# Substitutions in a minibinder against an Actinomycetota DNA-binding protein

The target was a DNA-binding protein from Actinomycetota.

Target sequence: MSTPEELEQRFTLLTAAARYDHLRLRDALAPPTDDPDDETEPDPDARPLSREEALELLALGEVIMRKASYGRQLTVRTARATGASWTQIGAALATSKQSAWETHSRWLGEQETATGTRRHSDGEGS

Starting minibinder: SSSSSSEEDRKKVRLVKNFLKYLIRRLRRAKGPENDEVIKAVEEILKADDPGEMAFQLESLLEEFPEFFRRNPDIRYDIQLHIEYLQ

Every structure and binding effect described here is a computational prediction, not a measurement.

## 1. R29K

R29K left predicted affinity for the target about as it was. The substitution exchanged one positive side chain for another in the binder's first helix. Neither version could be placed on the target with confidence, so there were no reliable contacts to compare. The starting design remained the incumbent, the best design so far.

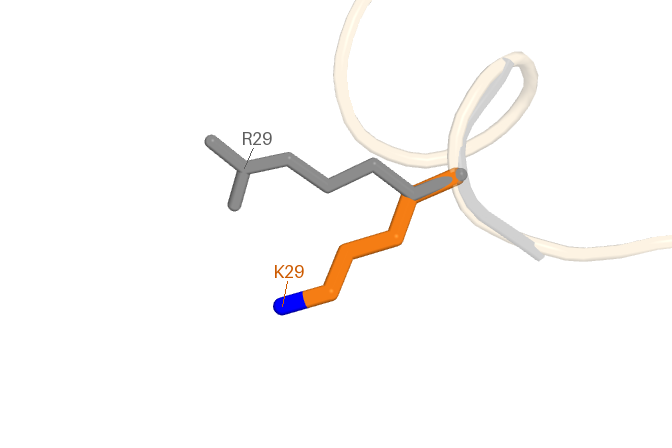
R29K with the old binder overlaid on the new pose and no target residue near enough to draw; close-ups show the old side chain in gray, the new one in orange and target residues in blue. Each close-up shows one of several predicted models, with close polar atoms joined by dashes; the text counts only contacts that most of the models share.

## 2. L15V

For L15V, the predicted call was reduced binding. Valine is shorter than leucine and less comfortable in a helix, and either property could have mattered in helix 1. With both poses uncertain, no particular contact explained the loss. Leucine stayed.

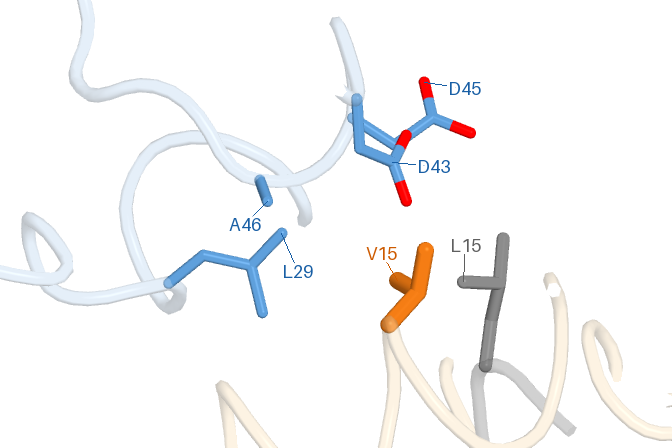
L15V beside target residues L29, D43, D45 and A46.

## 3. K11V

The computed read on K11V was a probable loss in affinity. It replaced a long, positive side chain in helix 1 with a short, nonpolar one. The target is rich in acidic residues, so giving up the charge may have hurt, though neither design settled into a pose that could show it. Lysine was kept.

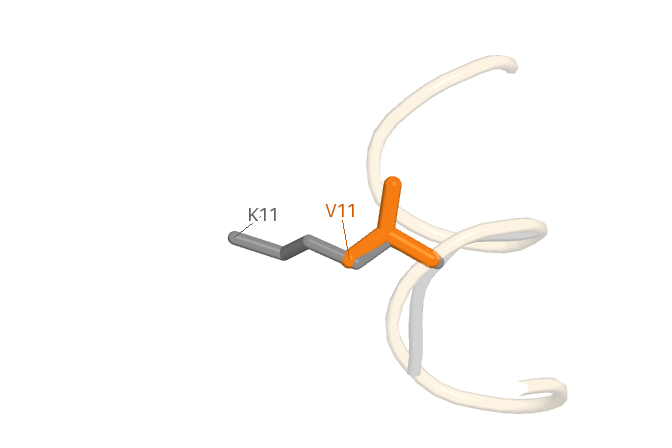
K11V with the old binder overlaid on the new pose and no target residue near enough to draw.

## 4. F19Y

The F19Y mutant outperformed the incumbent in predicted binding. Adding a hydroxyl to this helix 1 ring gave the binder a credible pose where it had lacked one. Y19 itself only grazed the target's A28, too little to explain the gain. Tyrosine may have suited a partly exposed site better, since it keeps the aromatic ring while tolerating water at its tip. This mutant became the incumbent.

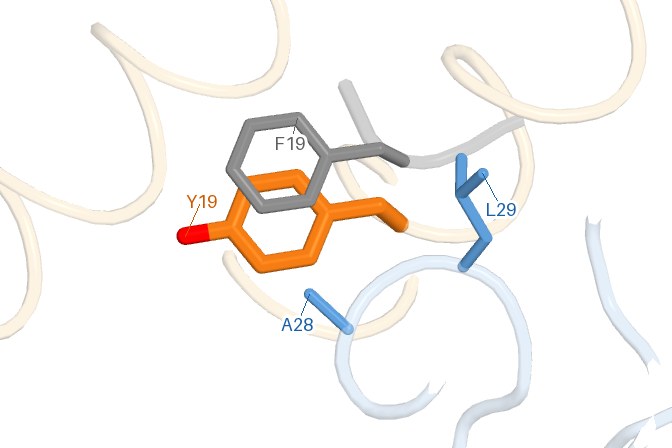
F19Y beside target residues A28 and L29.

## 5. R25K + Y85G

R25K + Y85G greatly weakened predicted affinity, and the pose became uncertain. The binder's R25, in helix 1, had held no consistent contact. Its Y85, in helix 5, had rested against the target's L25, L29 and D45 and hydrogen-bonded to D45.

Glycine removed that whole side chain and also tends to loosen helices. This made Y85G the more obvious suspect, but the mutant could not separate the two substitutions. Neither was carried forward.

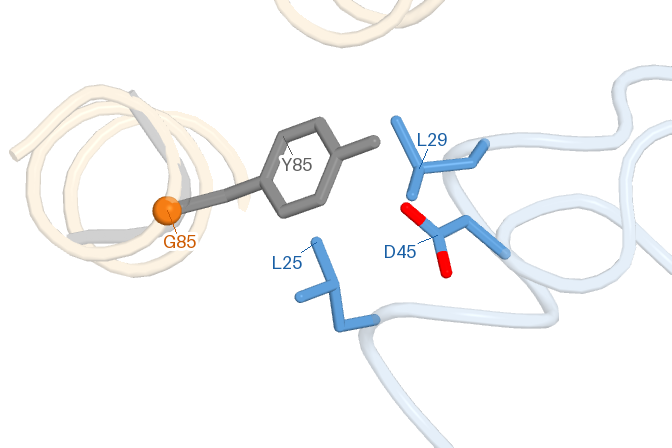
Y85G overlaid on the earlier design's pose, with target residues L25, L29 and D45.

## 6. K11L + L15A

For K11L + L15A, the prediction was sharply reduced binding. These residues sat a turn apart on helix 1, facing an acidic target loop. The binder's K11 had lain against D43 and formed salt bridges with D43 and D45, while its L15 had pressed on D43 and A46.

Leucine cannot form a salt bridge, and alanine offers little packing surface. Either could have contributed to the loss of a well-defined pose, and both were dropped.

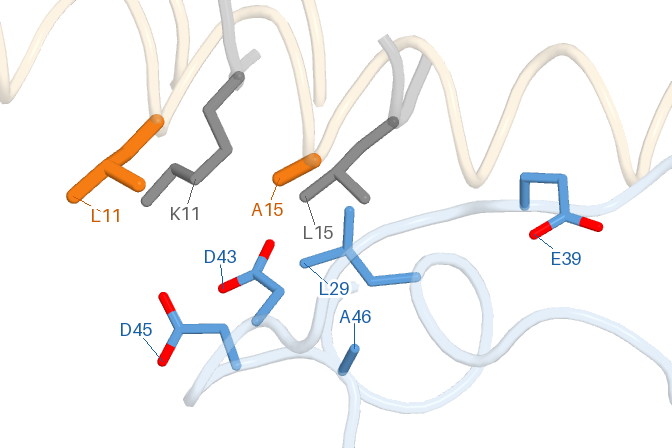
K11L + L15A beside target residues L29, E39, D43, D45 and A46.

## 7. L15Y

L15Y read as a large loss in predicted affinity. The binder's leucine had fitted against the target's D43 and A46, whereas the tyrosine mutant found no reliable placement. A bulky, rigid ring may have crowded the site. Since the smaller valine had also done worse in the starting design, the position seemed to need leucine's particular size and shape. L15 stayed.

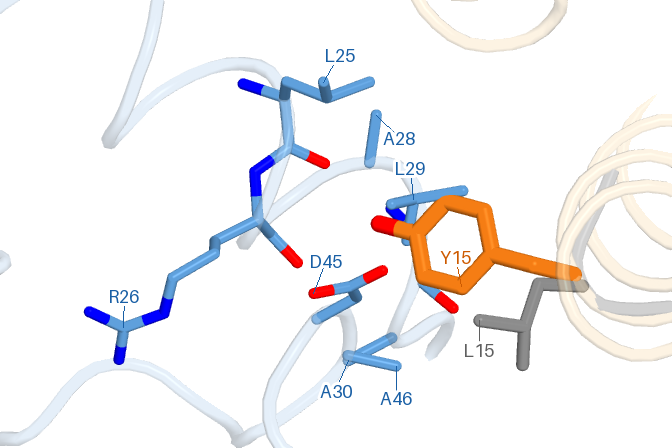
L15Y overlaid on the earlier design's pose, with target residues including L25, L29, D45 and A46.

## 8. R14K

The R14K mutant roughly matched the incumbent in modelled binding. Neither arginine nor lysine held a steady target contact from this helix 1 position, and the positive charge was preserved, which fitted the neutral result. Elsewhere, the binder's H82 came to rest on the target's L29, without a clear benefit. The incumbent stood.

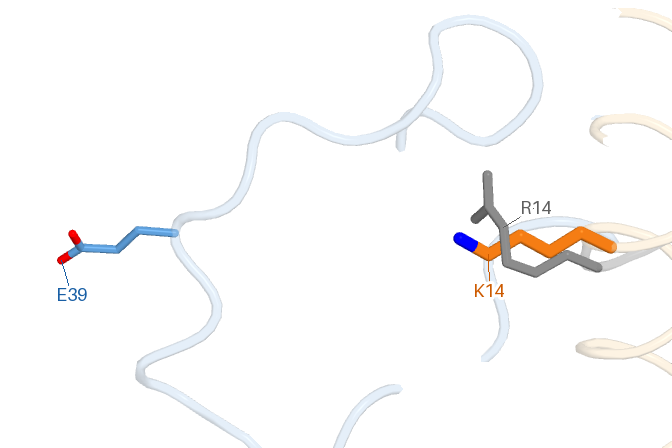
R14K beside target residue E39.

## 9. K21R

K21R left predicted affinity essentially unchanged. This was another charge-preserving exchange in helix 1, and neither side chain engaged the target consistently. The binder's Y19 settled against the target's A28, and its H82 against L29, but these adjustments brought no clear gain. K21 was retained.

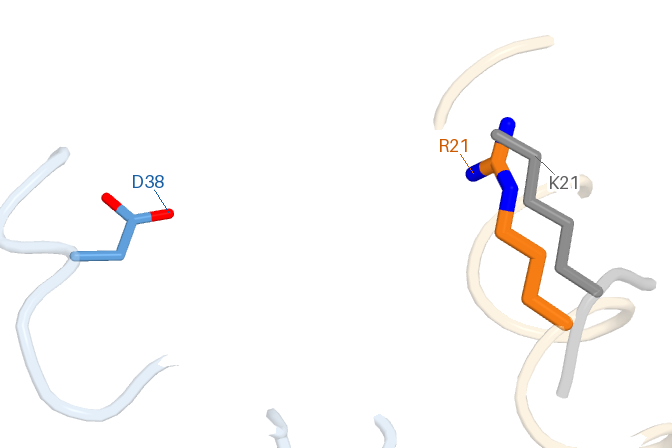
K21R beside target residue D38.

## 10. R25M

The predicted call on R25M was much poorer binding, with no dependable pose. The binder's R25 had made no lasting target contact, so the contacts did not explain the size of the effect. Methionine is long and flexible but uncharged, and the arginine may have supplied a longer-range attraction to the target's acidic loop. The result also showed that R25K could not be assumed harmless in mutant 5. Arginine stayed.

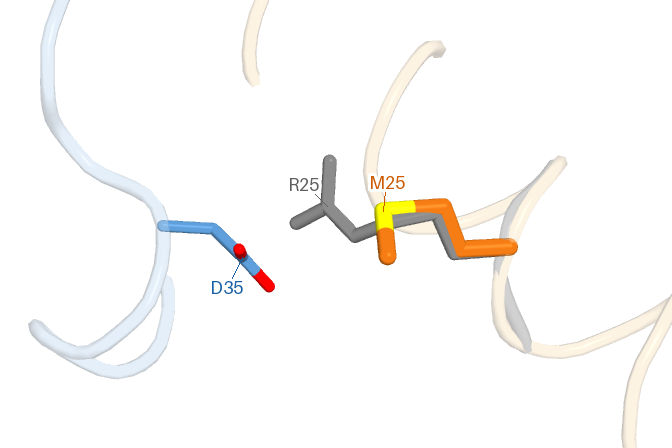
R25M overlaid on the earlier design's pose, with target residue D35.

## 11. R14S

R14S came out as a probable loss in computed affinity, and its placement on the target was uncertain. The binder's R14 had no fixed partner, yet lysine had been tolerated here and serine was not. That pattern suggested a need for positive charge near the acidic target, although serine's weaker preference for helices could also account for it. The substitution was discarded.

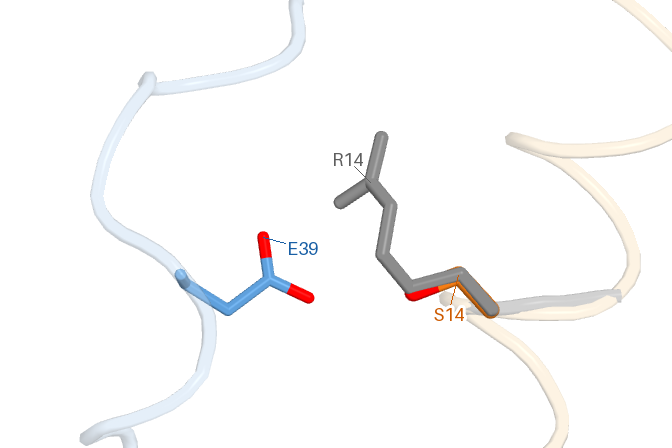
R14S overlaid on the earlier design's pose, with target residue E39.

## 12. L15N + A30S

The L15N + A30S mutant underperformed the incumbent in predicted binding and lacked a convincing pose. Asparagine put a polar amide where the binder's L15 had packed against the target's D43 and A46. The binder's A30, in the loop after helix 1, had no regular contact to lose.

Poorer packing at position 15 would agree with the earlier results there, but a contribution from A30S could not be excluded. Neither was kept.

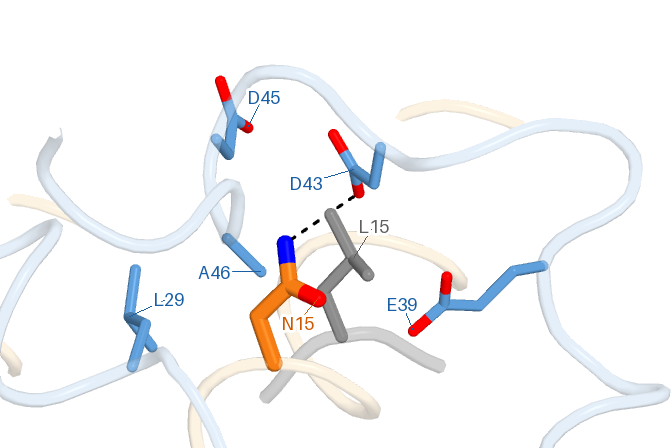
L15N beside target residues L29, E39, D43, D45 and A46.

## 13. K11Y

K11Y weakened predicted affinity severely and left the pose unresolved. Tyrosine can pack and hydrogen-bond, but it could not reproduce the salt bridges from the binder's K11 to the target's D43 and D45. As with valine and leucine at this position, the missing positive charge was a plausible cause. K11 remained.

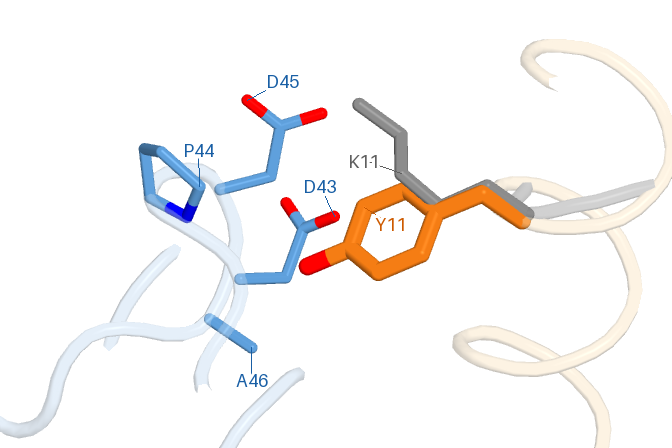
K11Y overlaid on the earlier design's pose, with target residues D43, P44, D45 and A46.

## 14. Y85K

For Y85K, the prediction was a steep drop in binding, with no trustworthy pose. The binder's Y85 had covered the target's L25 and L29 while touching and hydrogen-bonding to D45. Lysine could in principle pair with that aspartate, but its thin, charged side chain is a poor cover for leucines. This substitution, made alone, suggested that the ring's packing was worth more than an extra positive charge. Tyrosine stayed.

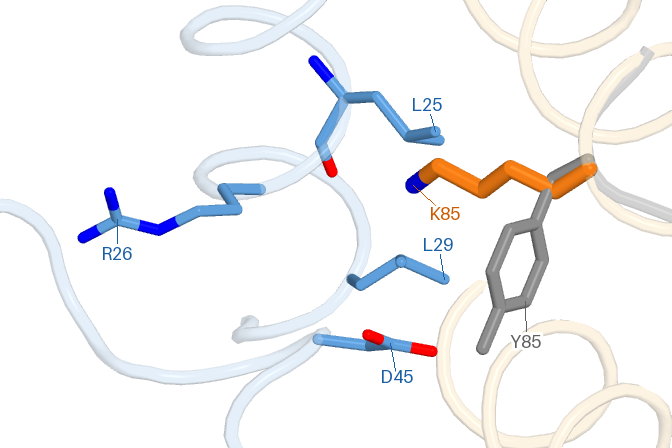
Y85K overlaid on the earlier design's pose, with target residues L25, R26, L29 and D45.

## 15. E67G + D74E

The computed read on E67G + D74E was a probable gain in affinity. Position 67, in the binder's helix 4, had no steady target contact in either form. Position 74, in helix 5, only brushed the target's R24 as either aspartate or glutamate. Elsewhere, the binder's Y19 closed onto the target's A28, and its H82 onto L29.

Those same adjustments had appeared in mutant 9 without a gain, so the contacts explained little. Removing a negative charge at 67 may have eased repulsion from the acidic target, or glutamate may have suited helix 5 better. Neither substitution could be credited alone, and both entered the new incumbent.

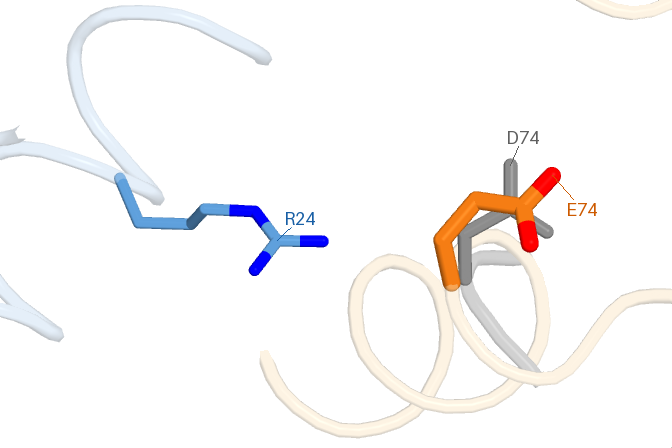
D74E beside target residue R24.

## 16. K11S + Y19Q

The K11S + Y19Q mutant fell far short of the incumbent in predicted binding and had no secure pose. Serine removed the charge with which the binder's K11 had paired with the target's D43 and D45. Glutamine removed the ring that the binder's Y19 had laid against A28. Either loss could have unseated helix 1, and neither substitution was carried forward.

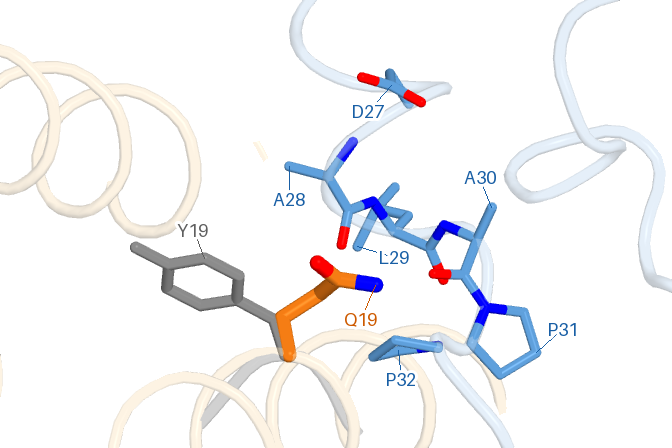
Y19Q overlaid on the earlier design's pose, with target residues including A28, L29, P31 and P32.

## 17. H82M

H82M greatly improved predicted affinity. In helix 5, the binder's histidine had lain against the target's L25, A28 and L29, while methionine touched only A28 and L29. The gain therefore probably came from a better fit, with a flexible, nonpolar side chain replacing a polar ring on a hydrophobic patch.

Helix 1 also rearranged its contacts. The binder's R14 formed salt bridges with the target's D43 and D45. Its K11 gave up packing on D43 and the salt bridge to D45, and rested against D45 instead. The binder's E8 no longer sat close to the like charge of D45. These shifts may have added to the gain, and the mutant became the incumbent.

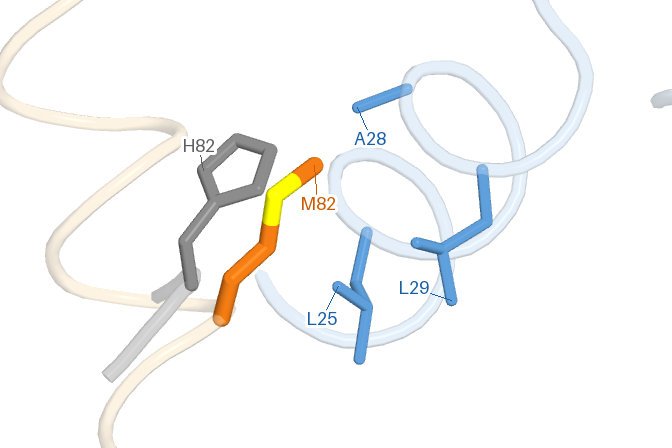
H82M beside target residues L25, A28 and L29.

## 18. R14K + D78P

For R14K + D78P, the predicted call was drastically reduced binding, with no reliable pose. The binder's D78, in helix 5, had formed a salt bridge with the target's R24 and packed against A28. Proline removes the charge and cannot donate the backbone hydrogen bond a helix needs.

That made D78P a likely cause. However, R14K had been tolerated only before the binder's R14 bridged D43 and D45, so it too might have carried a cost. Both were dropped.

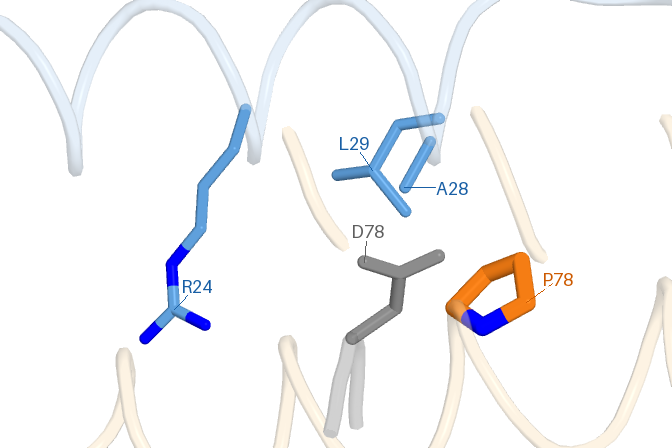
D78P beside target residues R24, A28 and L29.

## What this target wants from a binder

The best design was mutant 17, which carried F19Y + E67G + D74E + H82M. It had a confidently modelled interface and far better predicted binding than the start.

Final minibinder: SSSSSSEEDRKKVRLVKNYLKYLIRRLRRAKGPENDEVIKAVEEILKADDPGEMAFQLESLLEEFPGFFRRNPEIRYDIQLMIEYLQ

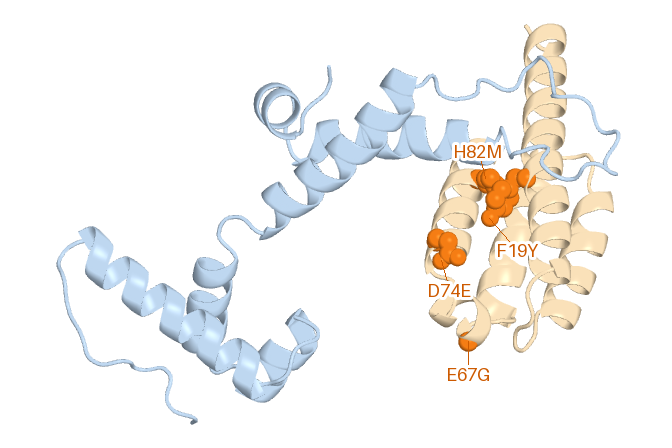
The whole final complex, with the target in pale blue, the binder in pale orange and side chains that differ from the start as orange spheres.

The predictions favored nonpolar and aromatic cover for the target's helical patch at L25, A28 and L29. The binder's M82 lay on A28 and L29, Y85 on L25 and L29, and Y19 on A28. Its L15 reached across L29, D43 and A46, and its L81 rested on D21, R24 and L25.

They also favored positive side chains along helix 1, facing the target's acidic loop. In the final model, the binder's R14 paired with D43 and D45, R25 with D38, and R29 with D35, while K11 lay against D45. The binder's N18 hydrogen-bonded to D43 and touched P31, and its Y22 covered P31 and P32.

Around the target's R24, the model featured the opposite charge, with the binder's D78 forming a salt bridge. Its E74 made a backbone hydrogen bond with R24, and its Y77 packed on Y20 and R24 while hydrogen-bonding to D21. Binder positions 18, 22, 77 and 81 were never varied, so their roles rested on the modelled structure alone.

The predictions argued against removing positive charge at binder positions 11, 14 or 25, even where no steady contact was visible. They also disfavored replacing L15 with a smaller or bulkier residue, giving up the ring at 85 and, less certainly, putting proline into helix 5.